Our target today is a TfoX N-terminal domain-containing protein, possibly just one domain of it, and the binder is an antibody Fv, a pair of heavy-chain and light-chain variable domains. Nothing here was made or tested in a laboratory: the structures and binding effects are all predictions.

This was the target sequence: MHSDPGLVARVRDHIGRTRGVSEKVMFGGVAFFLDGNIVAGVWHEDLIARLGPAAADALDEPHVRPFDITGRPMTNWVMVDPDGIDTQRQLADWLGRALAFVGTLPAKPLKPRRS

And this was the starting antibody: VH: QVKLVESGGGVVQPGRSLRLSCEASGFTFSDYRMHWVRQAPGKGLEWVAVIELNDDQKYYADSVKGRFTISRDNSKNTVFMQMDSLRAEDTAVYYCHRRHTEGGVIVSYWGQGTLVTVSS VL: DIQMTQSPSTLSASVGDRVTITCRASQFISNYLAWYQQKPGKAPKLLIYKASNLQSGVPSRFSGSGSETHFTLTISSLQPDDVATYYCQESYGFLYTFGQGTKVEIK

The predicted pose of the binder on its target:
């Protein structure tokens, strides 16, 4: 597991009760989805946020760097280091920006429930 | 008042090395990524490299990959560029550059530049 | 990689003329385009950020427009102080690519 459990719990507490949000372990980290679209994740102690084109703005803010755990940075995504998510207000702000962007995306079809 | 001061430029022969420095003041240096941009005489601006908040995350223009290494020392508020295997086409004024946002407004800071001349 | 193409390379106009410089991106860059002014022997000066936002202290005769891949810088009434080379730069990708520049001269 490449995700800090404390940060995962904080993200879950902020967005886990939002309608359509789910979480999944992916690539050794934890990813959160809104209506089937990845919105945020936790990699070690860092927050991954899907901001869309506004990621270019975010990269000019302190504590922000490109999302690049594969050796290649990804457009429309950022990582925020611990100093940028230290308070609940900081974390809520990043998650709010990510939800605002991903909420504009078409929902992906949900798989039928088995039970 | 943000200030960026480059140094370390000079005249060198092809194949030799130089190390550029850029000393920063007026902001919390360790919170921000830093860039190098160059301009050959009579030519346009060319982005060269960026170093992110941690030393392991850095990106380069294809023209300098494998020859140039960007680094930083946050205790000295300084960004460096080690330039190895220098070529005539590396002749340029090298600028240290920072961009950031303050309340949604982008601000851009440049040093005065340091001249590197690579000639026989 | 994103490539930035400016046109024209050189522009000659009279004082008072409306001047337009264009910049095209090879890929979508949203509105993350900046315009810089550079005079000989000086570092570049940011004029416009995010395609259309005028930097503090820049005369109101400068304006920017465009989005996605096509952008313009306009000087509504060219002044002698505007003689310079102008560069666009994308900040959507990771290489912060500059256009090749447009030199503006007075006839």
């Amino acid at each position: 597991m490449h995700s800090d459990p404390g940060l995962v719990a904080r993200v879950r507490d902020h967005i886990g009760r939002t309608r359509g949000v789910s979480e999944k372990v992916m690539f050794g980290g934890v990813a959160f989805f809104l209506d089937g679209n990845i919105v945020a994740g936790v990699w070690h102690e860092d927050l991954i946020a899907r901001l869309g084109p506004a990621a270019a703005d975010a990269l000019d803010e302190p504590h922000v760097r490109p999302f690049d755990i594969t050796g290649r940075p990804m457009t429309n995504w950022v990582m925020v280091d611990p100093d940028g998510i230290d308070t609940q207000r900081q974390l809520a702000d990043w998650l709010g920006r990510a939800l605002a962007f991903v909420g504009t995306l078409p929902a992906k079809p949900l798989k039928p429930r088995r039970s | 008042q943000v200030k960026l001061v480059e140094s370390g430029g000079g005249v060198v022969q092809p194949g030799r090395s130089l190390r550029l420095s850029c000393e920063a003041s007026g902001f919390t240096f360790s919170d921000y990524r830093m860039h190098w941009v160059r301009q050959a005489p009579g030519k346009g601006l060319e982005w060269v490299a960026v170093i992110e908040l941690n030393d392991d995350q850095k990106y380069y223009a294809d023209s300098v990959k494998g020859r140039f290494t960007i680094s930083r020392d946050n205790s000295k508020n300084t960004v460096f560029m080690q330039m190895d295997s220098l070529r005539a086409e590396d002749t340029a004024v090298y600028y240290c550059h920072r961009r950031h946002t303050e309340g949604g407004v982008i601000v851009s800071y440049w040093g005065q530049g340091t001249l590197v001349t690579v000639s026989s | 990689d994103i490539q930035m193409t400016q046109s024209p390379s050189t522009l000659s106009a009279s004082v008072g003329d409306r001047v337009t410089i264009t910049c095209r991106a090879s890929q979508f860059i949203s509105n993350y385009l900046a315009w810089y002014q550079q005079k000989p022997g000086k570092a570049p000066k940011l004029l416009i950020y995010k395609a259309s936002n005028l930097q503090s202290g820049v005369p109101s005769r400068f304006s920017g427009s465009g989005s996605e891949t096509h952008f313009t810088l306009t000087i509504s009434s060219l002044q002698p102080d505007d003689v310079a080379t102008y560069y666009c730069q994308e900040s959507y990708g990771f290489l912060y690519t500059f256009g090749q520049g447009t030199k503006v001269e007075i006839k």

Numbering runs sequentially along each chain, without an antibody numbering scheme. The site on the target began with a helical stretch from Pro53 to Asp60, passed through a loop at Glu61, Pro62 and His63, and followed a short strand from Val64 to Pro66. Further loops supplied Asp68, Pro73 and Thr75. It was a surface of acidic side chains interspersed with proline rings.

We began with two heavy-chain mutations, R33H and R99G. Arg33, in the first binding loop, had only grazed the target's Leu59 and Pro66, while Arg99, in the third, had lain against its Asp60 and formed a salt bridge. Following these mutations, the target was predicted to be bound far worse than by the starting design. No reliable binding arrangement emerged. Losing positive charge near an acidic patch was a plausible cause, but the two changes could not be separated.

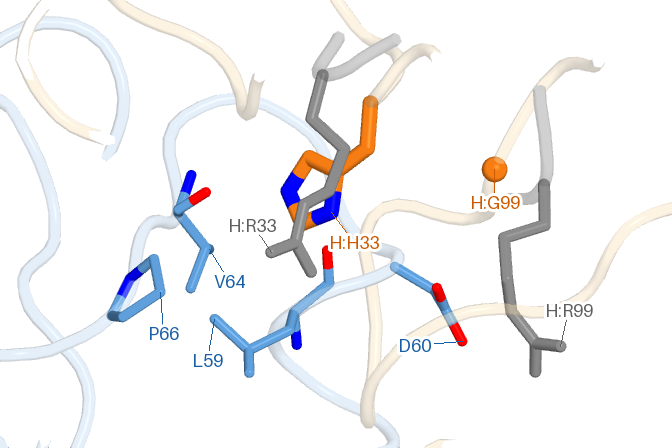
Heavy-chain R33H and R99G overlaid on the earlier pose near Leu59, Asp60, Val64 and Pro66, with old side chains gray, new ones orange and target residues blue. Dashes in these pictures mark polar contacts in a single prediction; the text counts only contacts that most of the models share.

Round two paired heavy-chain E52L with light-chain Y32R. Glu52 had rested on the target's Arg65 and Pro66; Tyr32 had covered its Pro53, Ala56 and Asp57 and hydrogen-bonded to the Pro53 backbone. In this variant, the modelled association was far weaker than in the starting design, and the antibody could not be placed with confidence. Leucine lacks a charge to complement Arg65, and arginine lacks a ring to lay against the helix, so either might have been responsible.

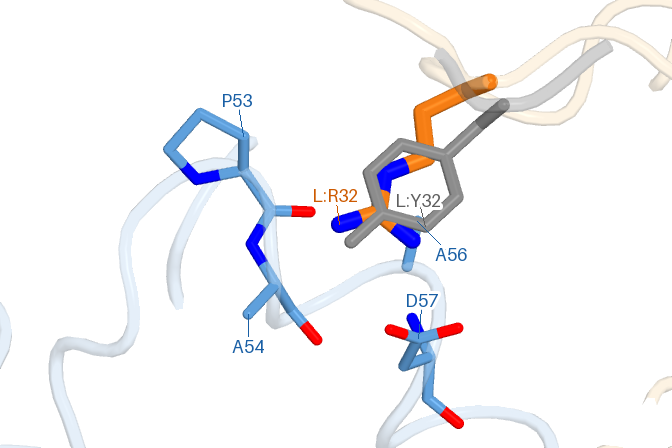
Light-chain Y32R overlaid on the earlier pose beside the target's Pro53, Ala54, Ala56 and Asp57.

Round three tried heavy-chain R33G alone, removing the side chain that had brushed the target's Leu59 and Pro66. Versus the starting design, R33G was predicted to bind far worse, again without a dependable pose. Such faint contacts did not explain so large a loss. Perhaps the arginine supplied useful charge or braced neighboring loops, or glycine left its own loop too flexible.

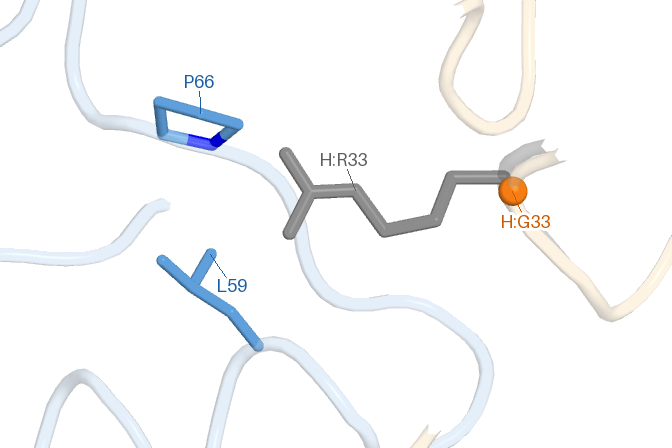
Heavy-chain R33G overlaid on the earlier pose near the target's Leu59 and Pro66.

Next came heavy-chain R99L with light-chain S91A. Arg99 had made the salt bridge to the target's Asp60, and Ser91 had scarcely reached its Ala56. With these modifications, the binder's computed affinity fell sharply, and the complex was too uncertain to read contacts from. Leucine keeps some bulk but cannot pair with a carboxylate, which made it the likelier culprit, though the serine mutation could have contributed.

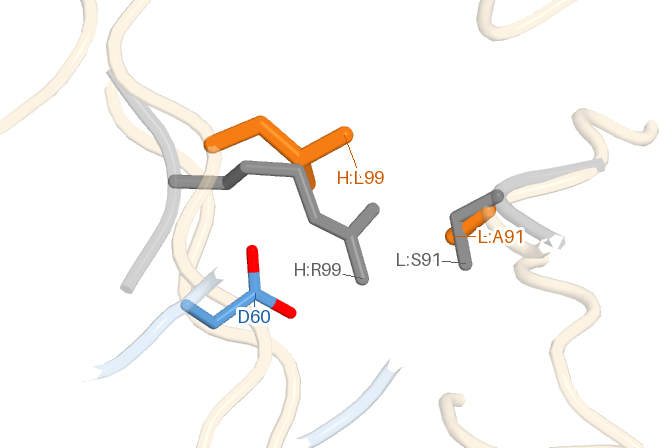
Light-chain S91A and heavy-chain R99L overlaid on the earlier pose, with the target's Asp60.

Round five was heavy-chain D31S, where the aspartate had made only glancing contact with the target's Pro62 and His63. Here was the takeaway: predicted binding improved, and this became the best design so far. Ser31 settled against Pro62, and its backbone hydrogen-bonded to that of His63. Elsewhere, light-chain Tyr96 gained a hydrogen bond to the target's Asp60. A small, neutral residue probably let the loop approach an acidic surface more closely.

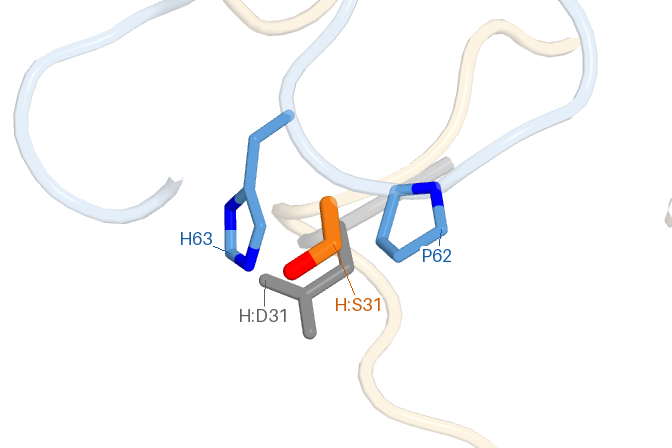
Heavy-chain D31S beside the target's Pro62 and His63.

With Ser31 carried forward, light-chain Y96F removed the hydroxyl that had bonded to the target's Asp60. Our calculations indicated that Y96F was roughly neutral toward complex formation, and it was not kept. Phe96 made no lasting target contact, while heavy-chain Arg33 picked up a salt bridge to Asp60. The hydroxyl seemed dispensable, possibly because that aspartate had other partners available.

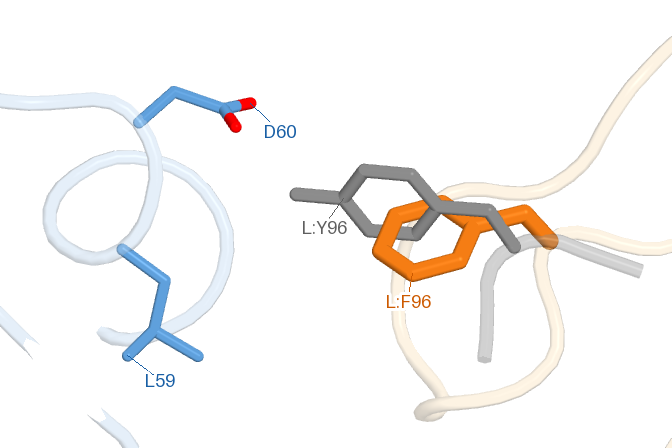
Light-chain Y96F near the target's Leu59 and Asp60.

Round seven combined heavy-chain Y32P and Y59S. Tyr32 had leaned on the target's Pro62, and Tyr59 had hydrogen-bonded to its Asp68 while lying against Pro73. Following these mutations, the target was expected to be bound far worse than by the best design so far. The antibody adopted a different pose, with Pro32 just brushing the target's Pro5 and Ser59 holding nothing steadily. Two aromatic contacts had gone and proline may have distorted the loop, so the blame could not be divided.

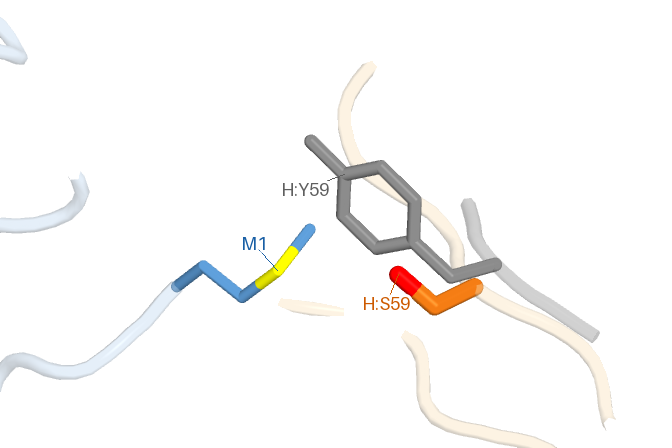
Heavy-chain Y59S, with the old binder overlaid on the new pose and the target's Met1 drawn.

Round eight returned to light-chain Tyr96, the hydrogen-bond partner of the target's Asp60, with Y96G. In the Y96G variant, the predicted association was far weaker than in the best design so far, and no trustworthy pose was found. Since phenylalanine had managed without that hydrogen bond, the likelier problem was lost bulk or added flexibility. This position typically sits where the two antibody domains meet, and may have supported the binding surface from beneath.

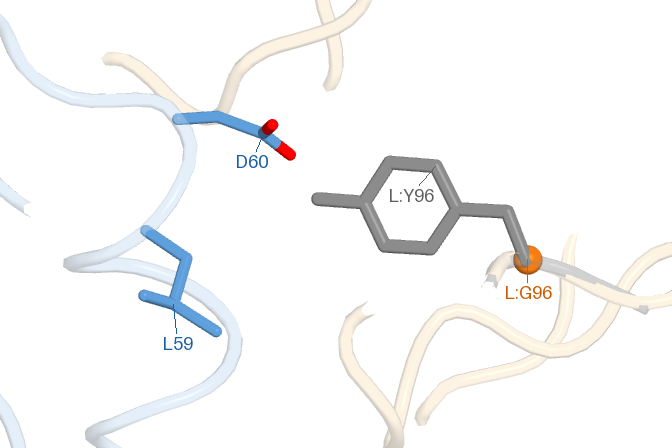
Light-chain Y96G overlaid on the earlier pose near the target's Leu59 and Asp60.

Then came heavy-chain R99N by itself, at the salt bridge to the target's Asp60. Versus the best design so far, R99N was computed to bind far worse. The pose changed, and Asn99 found no stable partner. This time the position was isolated: a shorter, uncharged polar side chain did not substitute. Together with the glycine and leucine variants, that suggested a need for arginine's charge and reach.

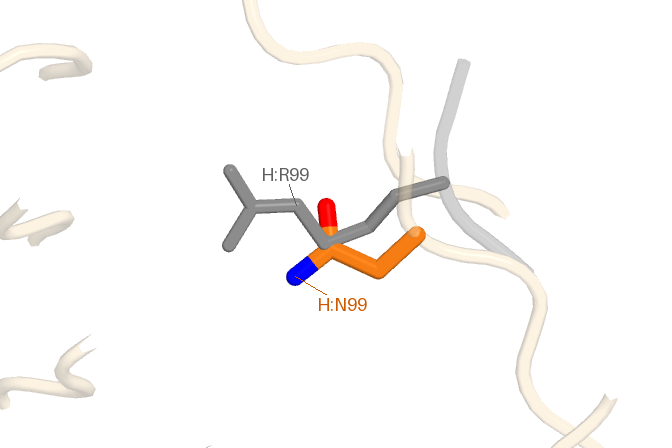
Heavy-chain R99N, with the old binder overlaid on the new pose and no target residue close enough to draw.

Round ten moved one position along, to heavy-chain H100K. The histidine had only skimmed the target's Asp60. Through this mutation, the binder's predicted affinity rose, giving a new best design so far. Lys100 was just as loosely in touch with Asp60, but neighboring heavy-chain Thr101 gained a hydrogen bond to the backbone of the target's Asp57. Direct contact did not account for the gain; longer-range attraction to the acidic patch, or a small shift in the loop, might have.

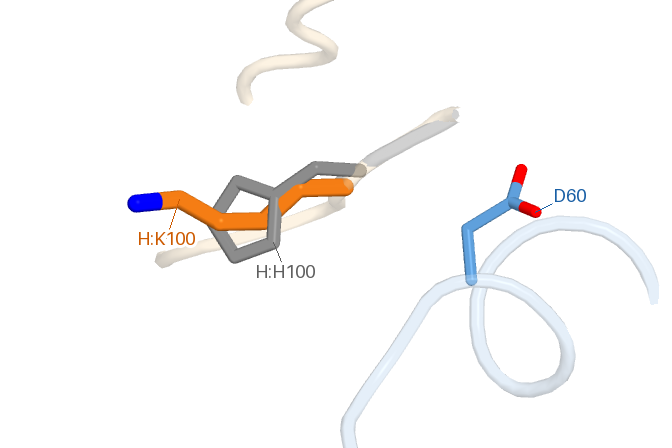
Heavy-chain H100K near the target's Asp60.

On the design carrying Ser31 and Lys100, we next saw light-chain S30A, where serine had sat at the very edge of the target's Pro53. The takeaway for S30A was that modelled binding held about steady, so serine stayed. Alanine touched Pro53 just as lightly, suggesting that the hydroxyl had contributed little and that neither small side chain reached far enough to matter.

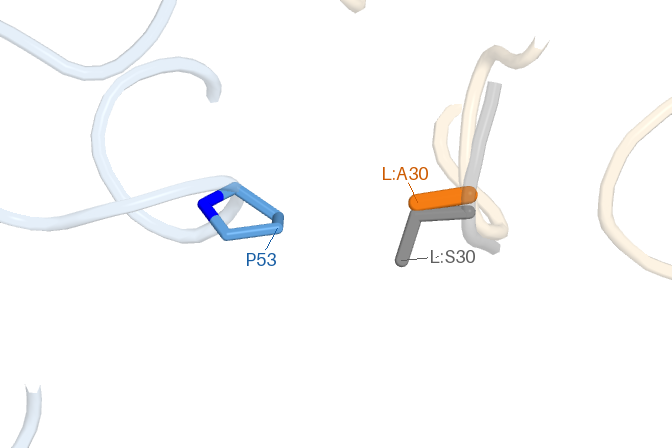
Light-chain S30A near the target's Pro53.

Round twelve was heavy-chain Y32H, at a tyrosine that by then lay against the target's Glu61 and Pro62. Our calculations indicated that Y32H was about neutral toward complex formation, and it was not adopted. His32 kept Pro62 but let go of Glu61, while light-chain Phe94 gained contact with the target's Met74 and Thr75. A smaller ring apparently sufficed to cover the proline.

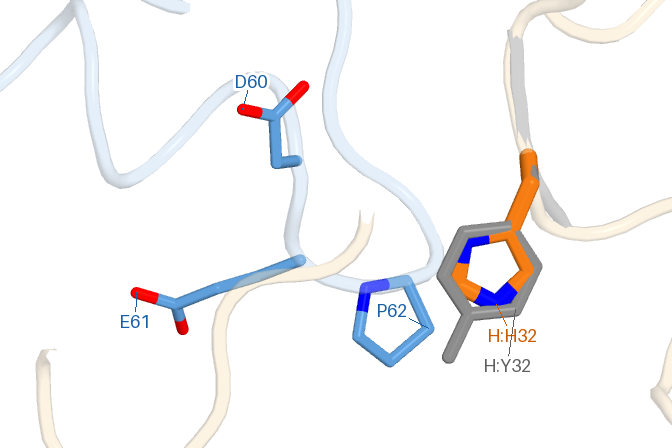
Heavy-chain Y32H beside the target's Asp60, Glu61 and Pro62.

Round thirteen brought heavy-chain T101V together with light-chain S30Y. Thr101 had nestled against the target's Asp57, Asp60 and Glu61, hydrogen-bonding to the backbones of both aspartates; Ser30 had hardly reached Pro53. Following these mutations, the target was predicted to be bound better than by the best design so far, and both were carried forward. Val101, similar in shape to threonine, kept the packing and the backbone bond to Asp60 but lost the bond to Asp57. Tyr30 now lay against Pro53. In addition, heavy-chain Tyr32 reached the target's Asp60, and light-chain Tyr32 bonded to its Ala54 backbone. An aromatic ring on a proline was an attractive explanation, but neither mutation was tried alone.

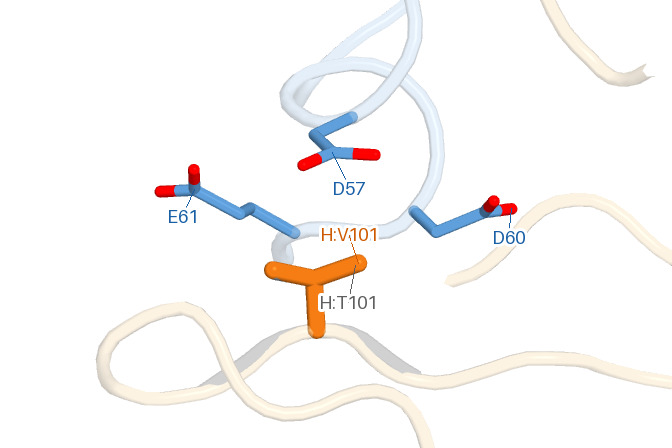
Heavy-chain T101V against the target's Asp57, Asp60 and Glu61.

Round fourteen tried heavy-chain Y59D, replacing the tyrosine that had bonded to the target's Asp68 and rested on Pro73. In the Y59D variant, the computed association was weaker than in the best design so far, so tyrosine remained. Asp59 made no persistent contact. Like the earlier serine, it was probably too short to bridge the gap, and its charge may also have been unwelcome near Asp68.

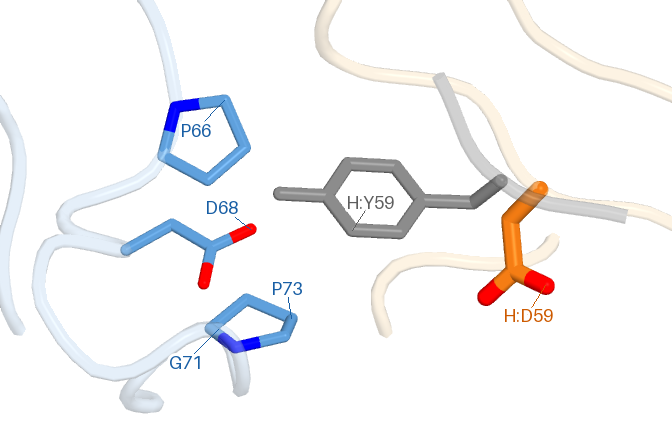
Heavy-chain Y59D near the target's Pro66, Asp68, Gly71 and Pro73.

Round fifteen was light-chain Y96L, again at the tyrosine hydrogen-bonded to the target's Asp60. Versus the best design so far, Y96L was predicted to bind about equally well, and it was not retained. Leu96 had no steady hold on the target. With phenylalanine and leucine tolerated but glycine not, this position seemed to need hydrophobic bulk more than a hydroxyl or even a ring.

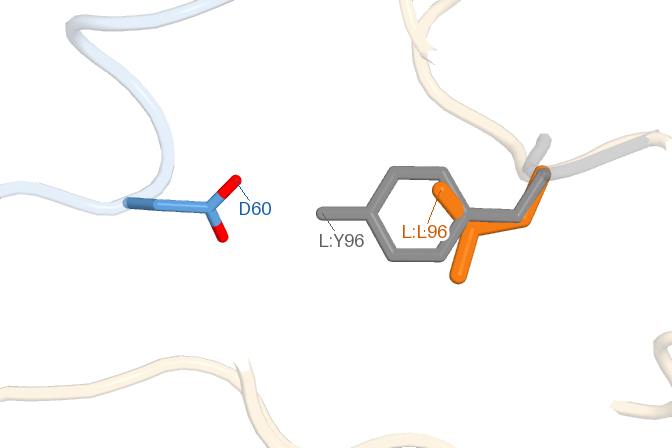
Light-chain Y96L near the target's Asp60.

The best design overall was therefore the one from round thirteen, carrying heavy-chain D31S, H100K and T101V and light-chain S30Y. It was predicted to bind far better than the start, with a confidently modelled interface.

Here was its sequence: VH: QVKLVESGGGVVQPGRSLRLSCEASGFTFSSYRMHWVRQAPGKGLEWVAVIELNDDQKYYADSVKGRFTISRDNSKNTVFMQMDSLRAEDTAVYYCHRRKVEGGVIVSYWGQGTLVTVSS VL: DIQMTQSPSTLSASVGDRVTITCRASQFIYNYLAWYQQKPGKAPKLLIYKASNLQSGVPSRFSGSGSETHFTLTISSLQPDDVATYYCQESYGFLYTFGQGTKVEIK

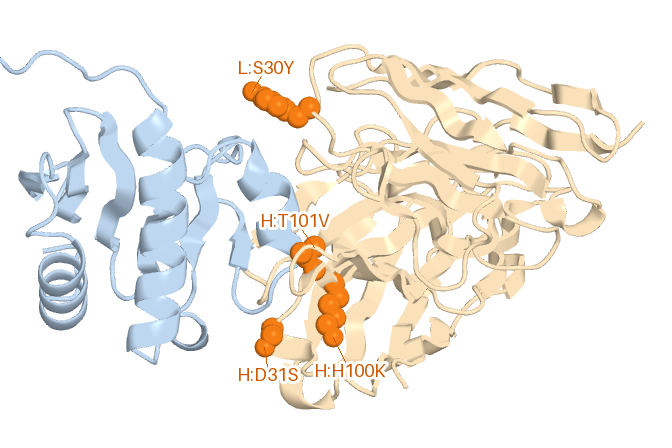
The whole final complex, with the target pale blue, the binder pale orange and side chains that differ from the start as orange spheres.

So what did this target want from a binder? Above all, the predictions favored positive charge around its Asp60: heavy-chain Arg99 for the salt bridge, Arg33 retained despite its modest contacts, and lysine over histidine at heavy-chain 100. They favored small, neutral serine at heavy-chain 31, where the backbone met the target's His63, and hydrophobic bulk at light-chain 96.

The favored design also covered the target's prolines with aromatic rings: light-chain Tyr30, Tyr32 and Tyr92 on Pro53, heavy-chain Tyr32 on Pro62, where histidine also served, and heavy-chain Tyr59 and light-chain Phe94 on Pro73. Heavy-chain Val101 fitted against the acidic patch, Glu52 and Gln57 met the target's strand, and light-chain Lys50 paired with its Asp57, though these were not tested individually. The predictions argued against aspartate at heavy-chain 31 or 59, against giving up heavy-chain Arg99, and against glycine at heavy-chain 33 or light-chain 96, where a side chain could matter far more than its direct contacts suggested.